# Antibody Fv against the VapC ribonuclease of Acidimicrobiia

## The surface being covered

The target is the ribonuclease VapC from Acidimicrobiia, the toxin half of a bacterial toxin-antitoxin pair. The binder is an antibody Fv, a heavy and a light variable domain. Residues are numbered sequentially along each chain as shown, not by an antibody scheme.

Target sequence: MNTVLADGNLLVALVVSEHVHHMEASKWFESSDTRLATCPITEGTLLRFLIREGQTADQALGVLNAIRSQEWHEFWPDELAYDQSMLKGVIGHRQVTDAYLVALARNRNGQLATFDRGLHLLHGEPVIWLKG

Starting binder: VH: QVQLVESGGGVVQPGRSLRLSCAASGFSKKDPASHWVRQAPGKGLEWVAVMRNWSGKTDYVDSVKGRFTISRDNSKNTLYLQMNRLRAEDTAVYYCARFRGSTLAEIVRNYGYAMDVWGQGTTVTVSS VL: DIQMTQSPSSLSASVGDRVTITCRASQGISNYLGWYQQKPGKAPKRLIYAASNLDSGVPSRFSGSGSGTEFTLTISSVQPEDFVTYYCLQYYSSRNTFGGGTKVEIK

The binder covers a mixed surface. Its greasy part is built from target residues Leu14, Val15, Phe29, Val63, Ala66 and Ile67. Beside it runs a more polar strip: Glu30, Ser32, Asp33, Thr34, Arg35, Gln70 and Glu71, with Trp72 at the junction.

In the starting model the heavy chain makes all the steady contacts. CDR-H1 reaches the stretch from Phe29 to Thr34, CDR-H2 lies over Arg35, Glu71 and Trp72, and CDR-H3 fills the greasy part, with heavy Leu104 touching Leu14, Val15, Phe29, Ile67 and Trp72.

The structures here are computed models, and whether a mutation helps, harms or leaves binding alone is likewise a computed judgement, not a measurement. Each candidate is built on the working design, meaning the best one so far.

## CDR-H1 and CDR-H3 around Phe29

The first candidate is heavy K30N/I107M. In the starting design, the side chain of heavy Lys30 hydrogen-bonds to the backbone of target Phe29, Ser32 and Thr34 and lies against Phe29 and Trp72. Heavy Ile107, in CDR-H3, touches Gln70.

Interface score for K30N/I107M against the target: likely worse than that of the working design, which stays unchanged. Asn30 keeps only marginal contact with Phe29, Glu30 and Trp72. Neighbouring heavy Lys29 picks up hydrogen bonds to the backbone of Phe29 and Ser32, while heavy Ser102 loses its contact with Glu30. Met107 holds Gln70 and adds Ala66. Asn is probably too short to replace the long lysine, but the two mutations are not separated here.

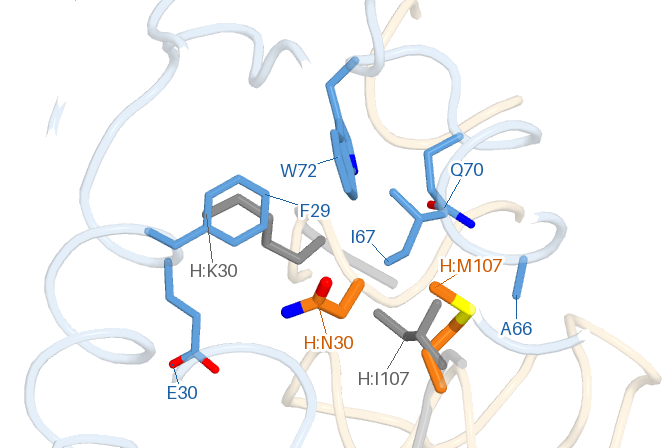
Heavy K30N/I107M near target Phe29, Glu30, Ala66, Ile67, Gln70 and Trp72, with the old side chains in gray, the new ones in orange and the target's residues in blue. Dashes in these pictures mark polar contacts in a single prediction; a bond that most other predictions lack is treated as absent in the text.

## CDR-H2 over Arg35, Glu71 and Trp72

The next candidate pairs heavy W54M with light S94L. Heavy Trp54 spreads over target Met1, Asp33, Thr34, Arg35, Glu71 and Trp72. Light Ser94, in CDR-L3, has no steady contact with the target.

W54M/S94L, compared with the working design, is predicted to reduce affinity for the target by a wide margin, so neither mutation is kept. Met54 touches only Glu71 and Trp72, with a hydrogen bond from its backbone to Glu71. Heavy Lys29 moves in on Asp33 and forms a salt bridge. Leu94 still touches nothing. A likely reason is that flexible methionine cannot cover the area of the flat indole ring.

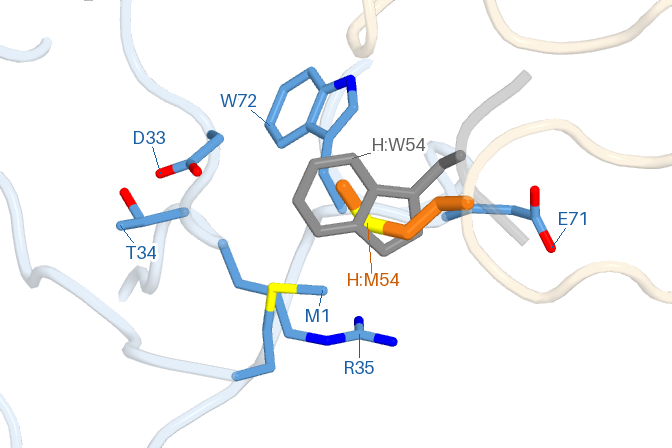
Heavy W54M beside target Met1, Asp33, Thr34, Arg35, Glu71 and Trp72.

Heavy W54M/S55L changes two neighbours at once. Trp54 has the broad footprint just described, and the side chain of heavy Ser55 hydrogen-bonds to Glu71.

Now to what W54M/S55L does: it is expected to hurt binding to the target badly, and the working design stands. Met54 keeps Met1 and Trp72, and its backbone bonds to Glu71. Leu55 lies against Glu71, where only its backbone can hydrogen-bond. Heavy Lys30 also loses its bond to the backbone of Phe29. Leucine offers an acidic residue no polar partner, which may add to the harm, though the pair cannot be split.

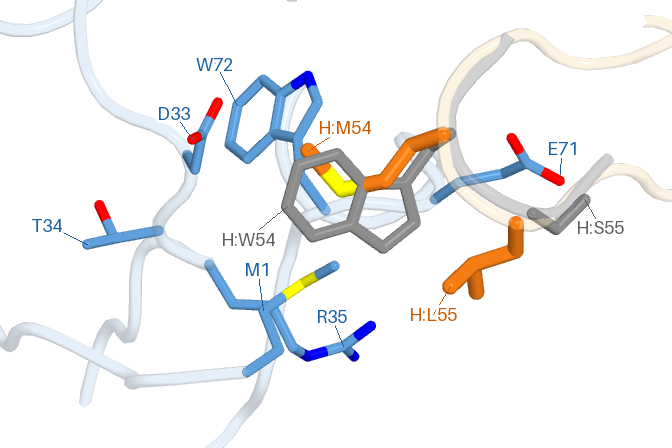
Heavy W54M/S55L beside target Met1, Asp33, Thr34, Arg35, Glu71 and Trp72.

Heavy R52K/W54M keeps a positive charge at position 52 while replacing the tryptophan. Heavy Arg52 lies against Glu71, and Trp54 covers the same six residues as before.

Interface score for R52K/W54M against the target: likely worse than that of the working design, so both mutations are dropped. Lys52 still lies against Glu71. Met54 again reaches only Glu71 and Trp72, with its backbone bonded to Glu71, and heavy Ser102 loses Glu30. The narrower footprint at position 54 is the likelier weak point, since Lys52 preserves both the charge and the contact of Arg52.

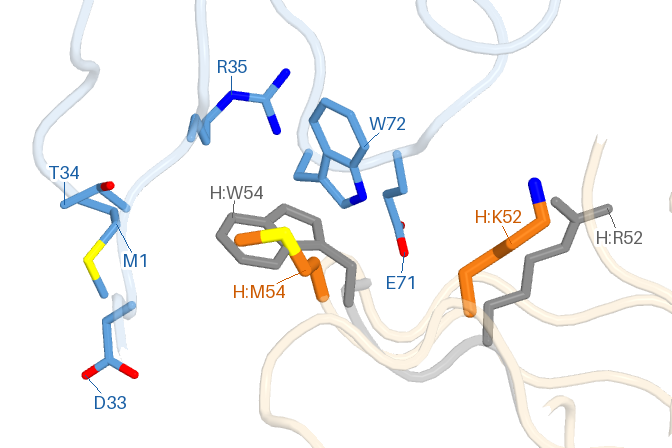
Heavy R52K/W54M beside target Met1, Asp33, Thr34, Arg35, Glu71 and Trp72.

Heavy W54M is also tried alone, removing the same broad tryptophan contact.

W54M, compared with the working design, is predicted to reduce affinity for the target strongly, and Trp54 stays. Met54 touches Met1, Glu71 and Trp72, and its backbone bonds to Glu71, but Asp33, Thr34 and Arg35 are lost to it. Lys29 again forms a salt bridge with Asp33, which evidently does not make up the difference. With no second mutation involved, the harm belongs to the methionine, probably because it lacks the ring's breadth.

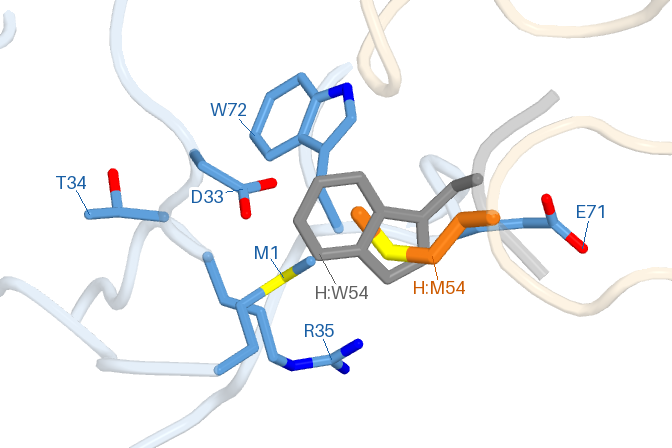
Heavy W54M, on its own, beside target Met1, Asp33, Thr34, Arg35, Glu71 and Trp72.

## CDR-H2 position 52 and the base of CDR-H3

Heavy R52K/F99L touches two loops. Arg52 lies against Glu71; heavy Phe99, in CDR-H3, has no steady target contact.

As for R52K/F99L, it is expected to help binding to the target, and both mutations enter the working design. Lys52 keeps the contact with Glu71, and Leu99 still touches nothing. Heavy Ile107 gains contact with Phe29. Lysine suits the acidic Glu71 as arginine does, but the contacts do not show which mutation brings the gain.

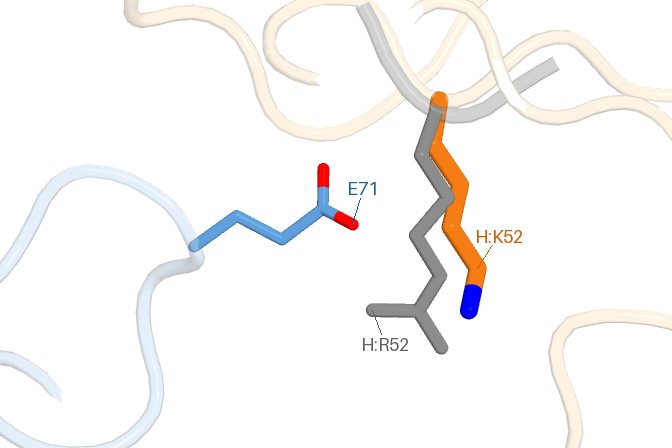
Heavy R52K, from the R52K/F99L candidate, beside target Glu71.

Heavy Y111G strips a large side chain from CDR-H3. Tyr111 lies against target Ala66.

Interface score for Y111G against the target: likely better than that of the working design, which now takes in Gly111. The glycine makes no steady contact, so a contact is lost while the prediction improves. The contacts listed do not explain this; at most, they suggest that the tyrosine's bulk is not needed beside Ala66.

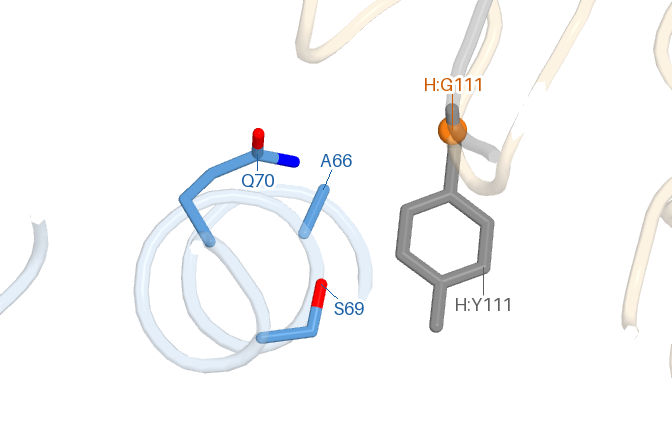
Heavy Y111G near target Ala66, Ser69 and Gln70.

## The tip of CDR-H2 again

Heavy S55R puts a long, charged side chain at the loop tip. In the current working design, Ser55 hydrogen-bonds to Glu71 through both its backbone and its side chain.

S55R, compared with the working design, is predicted to reduce affinity for the target, so Ser55 is retained. Arg55 lies against Glu71 but without either hydrogen bond, and it sits near target Arg35. Trp54 also loses Asp33. Repulsion between the two arginines is a plausible cause, despite the attraction of Glu71.

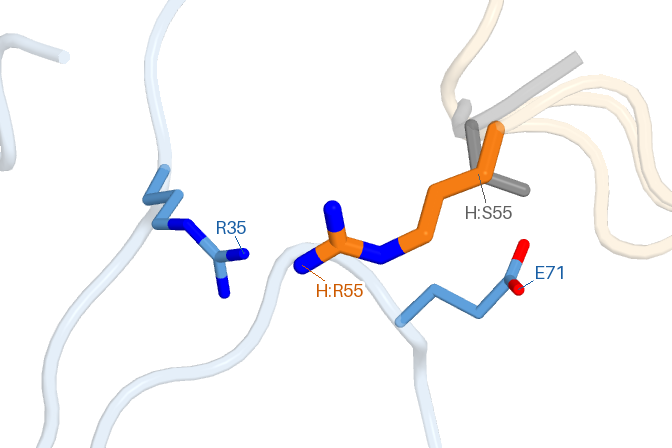
Heavy S55R between target Arg35 and Glu71.

Heavy W54M returns on the updated background, where Trp54 touches Asp33, Thr34, Arg35, Glu71 and Trp72.

Here is how W54M fares this time: it is expected to hurt binding to the target, and the tryptophan remains. Met54 touches Met1, Glu71 and Trp72, missing Thr34 and Arg35 as before. Lys29 bridges to Asp33, and Ile107 loses Phe29. The loss of ring coverage again fits the result.

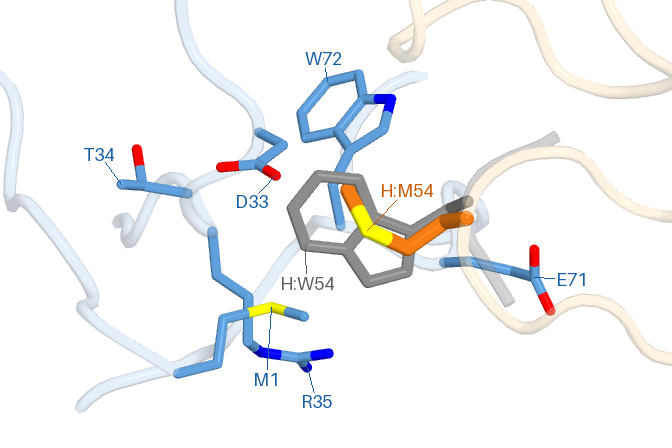
Heavy W54M in the updated design, beside target Met1, Asp33, Thr34, Arg35, Glu71 and Trp72.

Heavy W54D/S55L replaces the ring with a small acid and the serine with a greasy side chain. The old pair supplies the broad Trp54 contact and both Ser55 bonds to Glu71.

Interface score for W54D/S55L against the target: likely far worse than that of the working design, which is left as it is. Asp54 makes no steady contact, and Leu55 turns to Met1. In CDR-H1, Ser28 loses its bond to the backbone of Glu30, and Lys30 loses those to Phe29 and Trp72. A small, charged aspartate cannot replace an aromatic ring's packing, though Leu55 may share the blame.

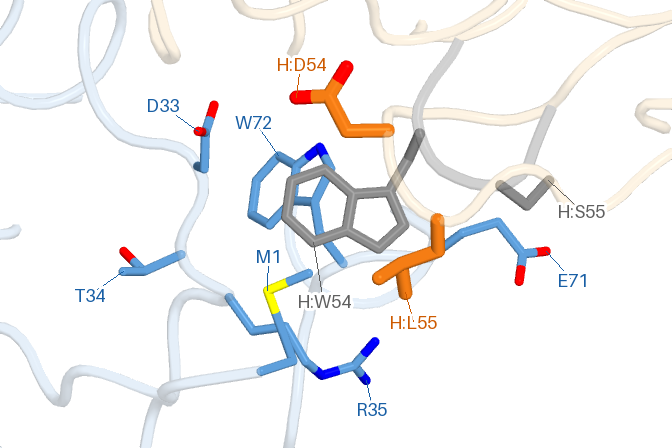
Heavy W54D/S55L beside target Met1, Asp33, Thr34, Arg35, Glu71 and Trp72.

Heavy W54F swaps one aromatic residue for another, at the same five-residue footprint.

W54F, compared with the working design, is predicted to preserve affinity for the target. With no gain, Trp54 is kept. Phe54 touches Met1, Thr34, Arg35, Glu71 and Trp72, giving up only Asp33. An aromatic ring seems to be what matters here, since phenylalanine holds Thr34 and Arg35 where methionine does not.

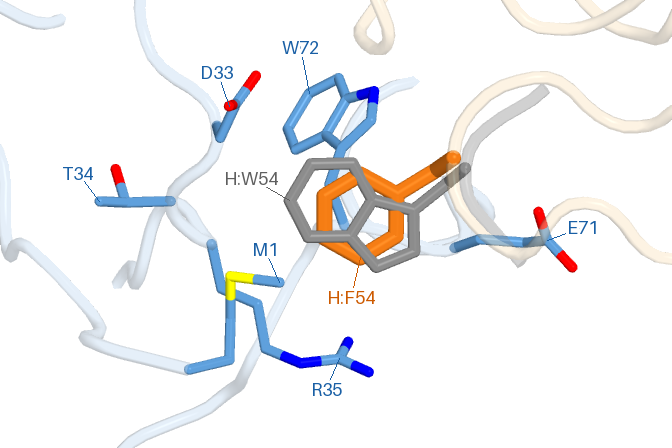
Heavy W54F beside target Met1, Asp33, Thr34, Arg35, Glu71 and Trp72.

## CDR-H2 and heavy Ser102 beside the acidic residues

Heavy K52G/S102G removes two polar side chains. Lys52 lies against Glu71, and the side chain of Ser102, in CDR-H3, hydrogen-bonds to Glu30.

The verdict on K52G/S102G: it is expected to hurt binding to the target severely, and both original residues stay. Gly52 scarcely meets Glu71, and Gly102 has only slight contact with Phe29 and Glu30. Glycine has no side chain to offer either acid, a likely cause, but the share of each mutation is unknown.

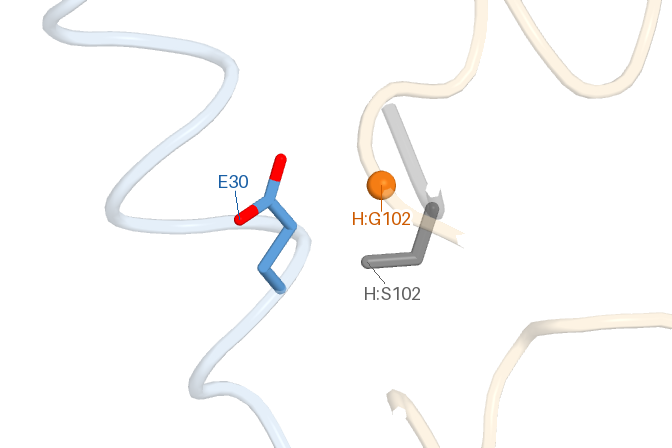
Heavy S102G, from the K52G/S102G candidate, beside target Glu30.

Heavy S55N/S102D keeps both positions polar but makes one acidic. Ser55 bonds to Glu71 through backbone and side chain; Ser102 bonds to Glu30.

Interface score for S55N/S102D against the target: likely far worse than that of the working design, so neither mutation is adopted. Asn55 keeps a side-chain hydrogen bond to Glu71 but not the backbone one, and Lys52 gains a salt bridge with Glu71. Asp102 sits against Glu30, acid against acid. That repulsion is the likelier problem, although Asn55 is not tested alone.

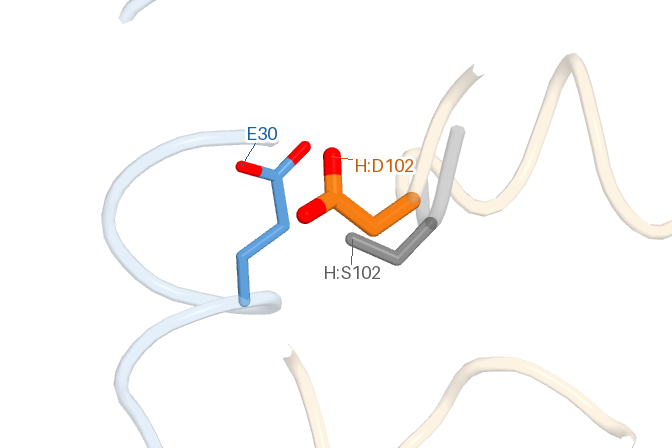
Heavy S102D, from the S55N/S102D candidate, beside target Glu30.

## The light chain at CDR-L2

Light D55E lengthens an acidic side chain by one carbon. Light Asp55 has no steady contact with the target.

D55E, compared with the working design, is predicted to preserve affinity for the target, and the aspartate is kept. Glu55 makes no steady contact either. A conservative change away from the interface would be expected to matter little.

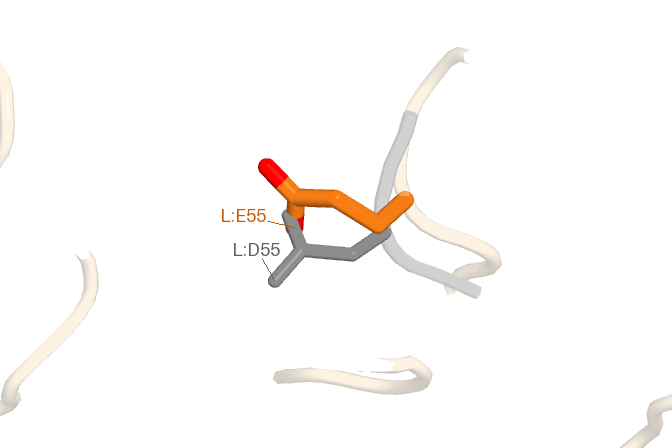
Light D55E, with no target residue close enough to be drawn.

## CDR-H2 position 54 with CDR-H3 position 111

Heavy W54M/G111N combines the methionine with a polar side chain in CDR-H3. Trp54 has its usual five contacts, and Gly111 has none.

Turning to W54M/G111N, it is expected to hurt binding to the target badly, and the working design is unchanged. Met54 touches Glu71 and Trp72, with its backbone bonded to Glu71. Asn111 only grazes Ala66. Lys30 loses its backbone bond to Trp72, and Ser102 loses Glu30. The missing ring probably accounts for much of this; what Asn111 adds is unclear.

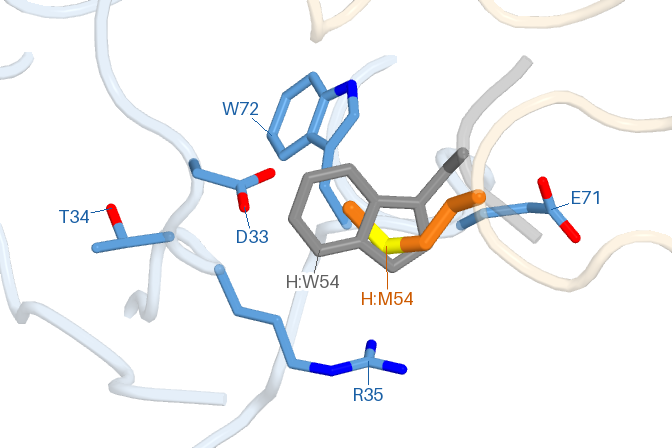
Heavy W54M, from the W54M/G111N candidate, beside target Asp33, Thr34, Arg35, Glu71 and Trp72.

## CDR-H1 at Glu30 and CDR-H3 at Gln70

Heavy S28G trims a side chain in CDR-H1. That of Ser28 hydrogen-bonds to the backbone of Glu30.

Interface score for S28G against the target: likely equal to that of the working design, which keeps Ser28. Gly28 barely meets Glu30, but Lys29 forms a backbone-to-backbone hydrogen bond with Glu30 and touches Asp33, and heavy Thr103 reaches Glu30. These replacements may offset the lost bond.

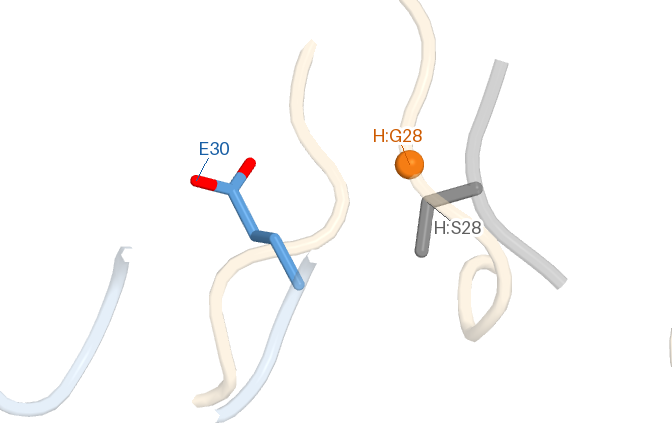
Heavy S28G beside target Glu30.

Heavy I107Y puts a larger, aromatic side chain in CDR-H3. Ile107 touches Phe29 and Gln70.

I107Y, compared with the working design, is predicted to reduce affinity for the target, so Ile107 stays. Tyr107 keeps Phe29 but loses Gln70, heavy Val108 loses Ile67, and Ser102 gains packing against Glu30. The tyrosine may simply be too large for a spot that the compact isoleucine fills.

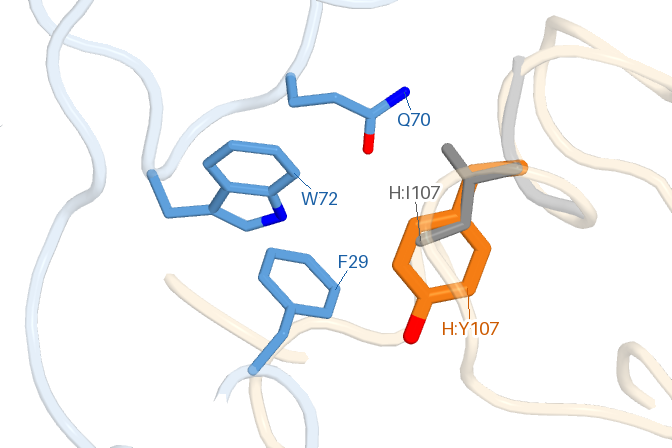
Heavy I107Y near target Phe29, Gln70 and Trp72.

## The resulting design

The best design overall carries heavy R52K/F99L/Y111G and an unchanged light chain. It is predicted to be far better than the start, with a confidently modelled interface.

Final binder: VH: QVQLVESGGGVVQPGRSLRLSCAASGFSKKDPASHWVRQAPGKGLEWVAVMKNWSGKTDYVDSVKGRFTISRDNSKNTLYLQMNRLRAEDTAVYYCARLRGSTLAEIVRNGGYAMDVWGQGTTVTVSS VL: DIQMTQSPSSLSASVGDRVTITCRASQGISNYLGWYQQKPGKAPKRLIYAASNLDSGVPSRFSGSGSGTEFTLTISSVQPEDFVTYYCLQYYSSRNTFGGGTKVEIK

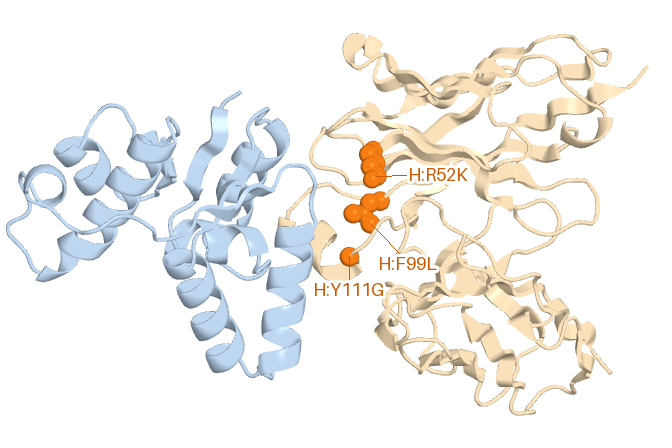
The whole final complex, with the target in pale blue, the binder in pale orange and the side chains that differ from the start as orange spheres.

## What this target wants from a binder

The predictions favor a heavy-chain interface with an aromatic residue at heavy position 54, over Thr34, Arg35, Glu71 and Trp72. Trp and Phe come out level, while Met is worse in every setting tried. Asp also fares badly, though only alongside S55L.

Around Glu71, they favor a small polar residue at heavy 55 and a basic one at heavy 52. Arg55 is worse by itself, near Arg35; Leu55 and Asn55 appear only in combinations. Lys52 is accepted together with F99L, and Gly52 fails together with S102G.

Beside Glu30, serine at heavy 102 is the safer choice. Gly and Asp both accompany large losses, but never alone, and an added acid there is best avoided. Ser28 can become glycine without a predicted cost.

Near Phe29, the long, basic Lys30 looks valuable, though its only replacement, Asn, comes with I107M. Compact, greasy Ile107 is favored over Tyr. At heavy 111, glycine is preferred to tyrosine for reasons the contacts do not reveal.

Heavy Leu104, Ala105 and Val108 fill the greasy part of the surface in the final model. None of them is varied here, so their importance is inferred from contacts alone.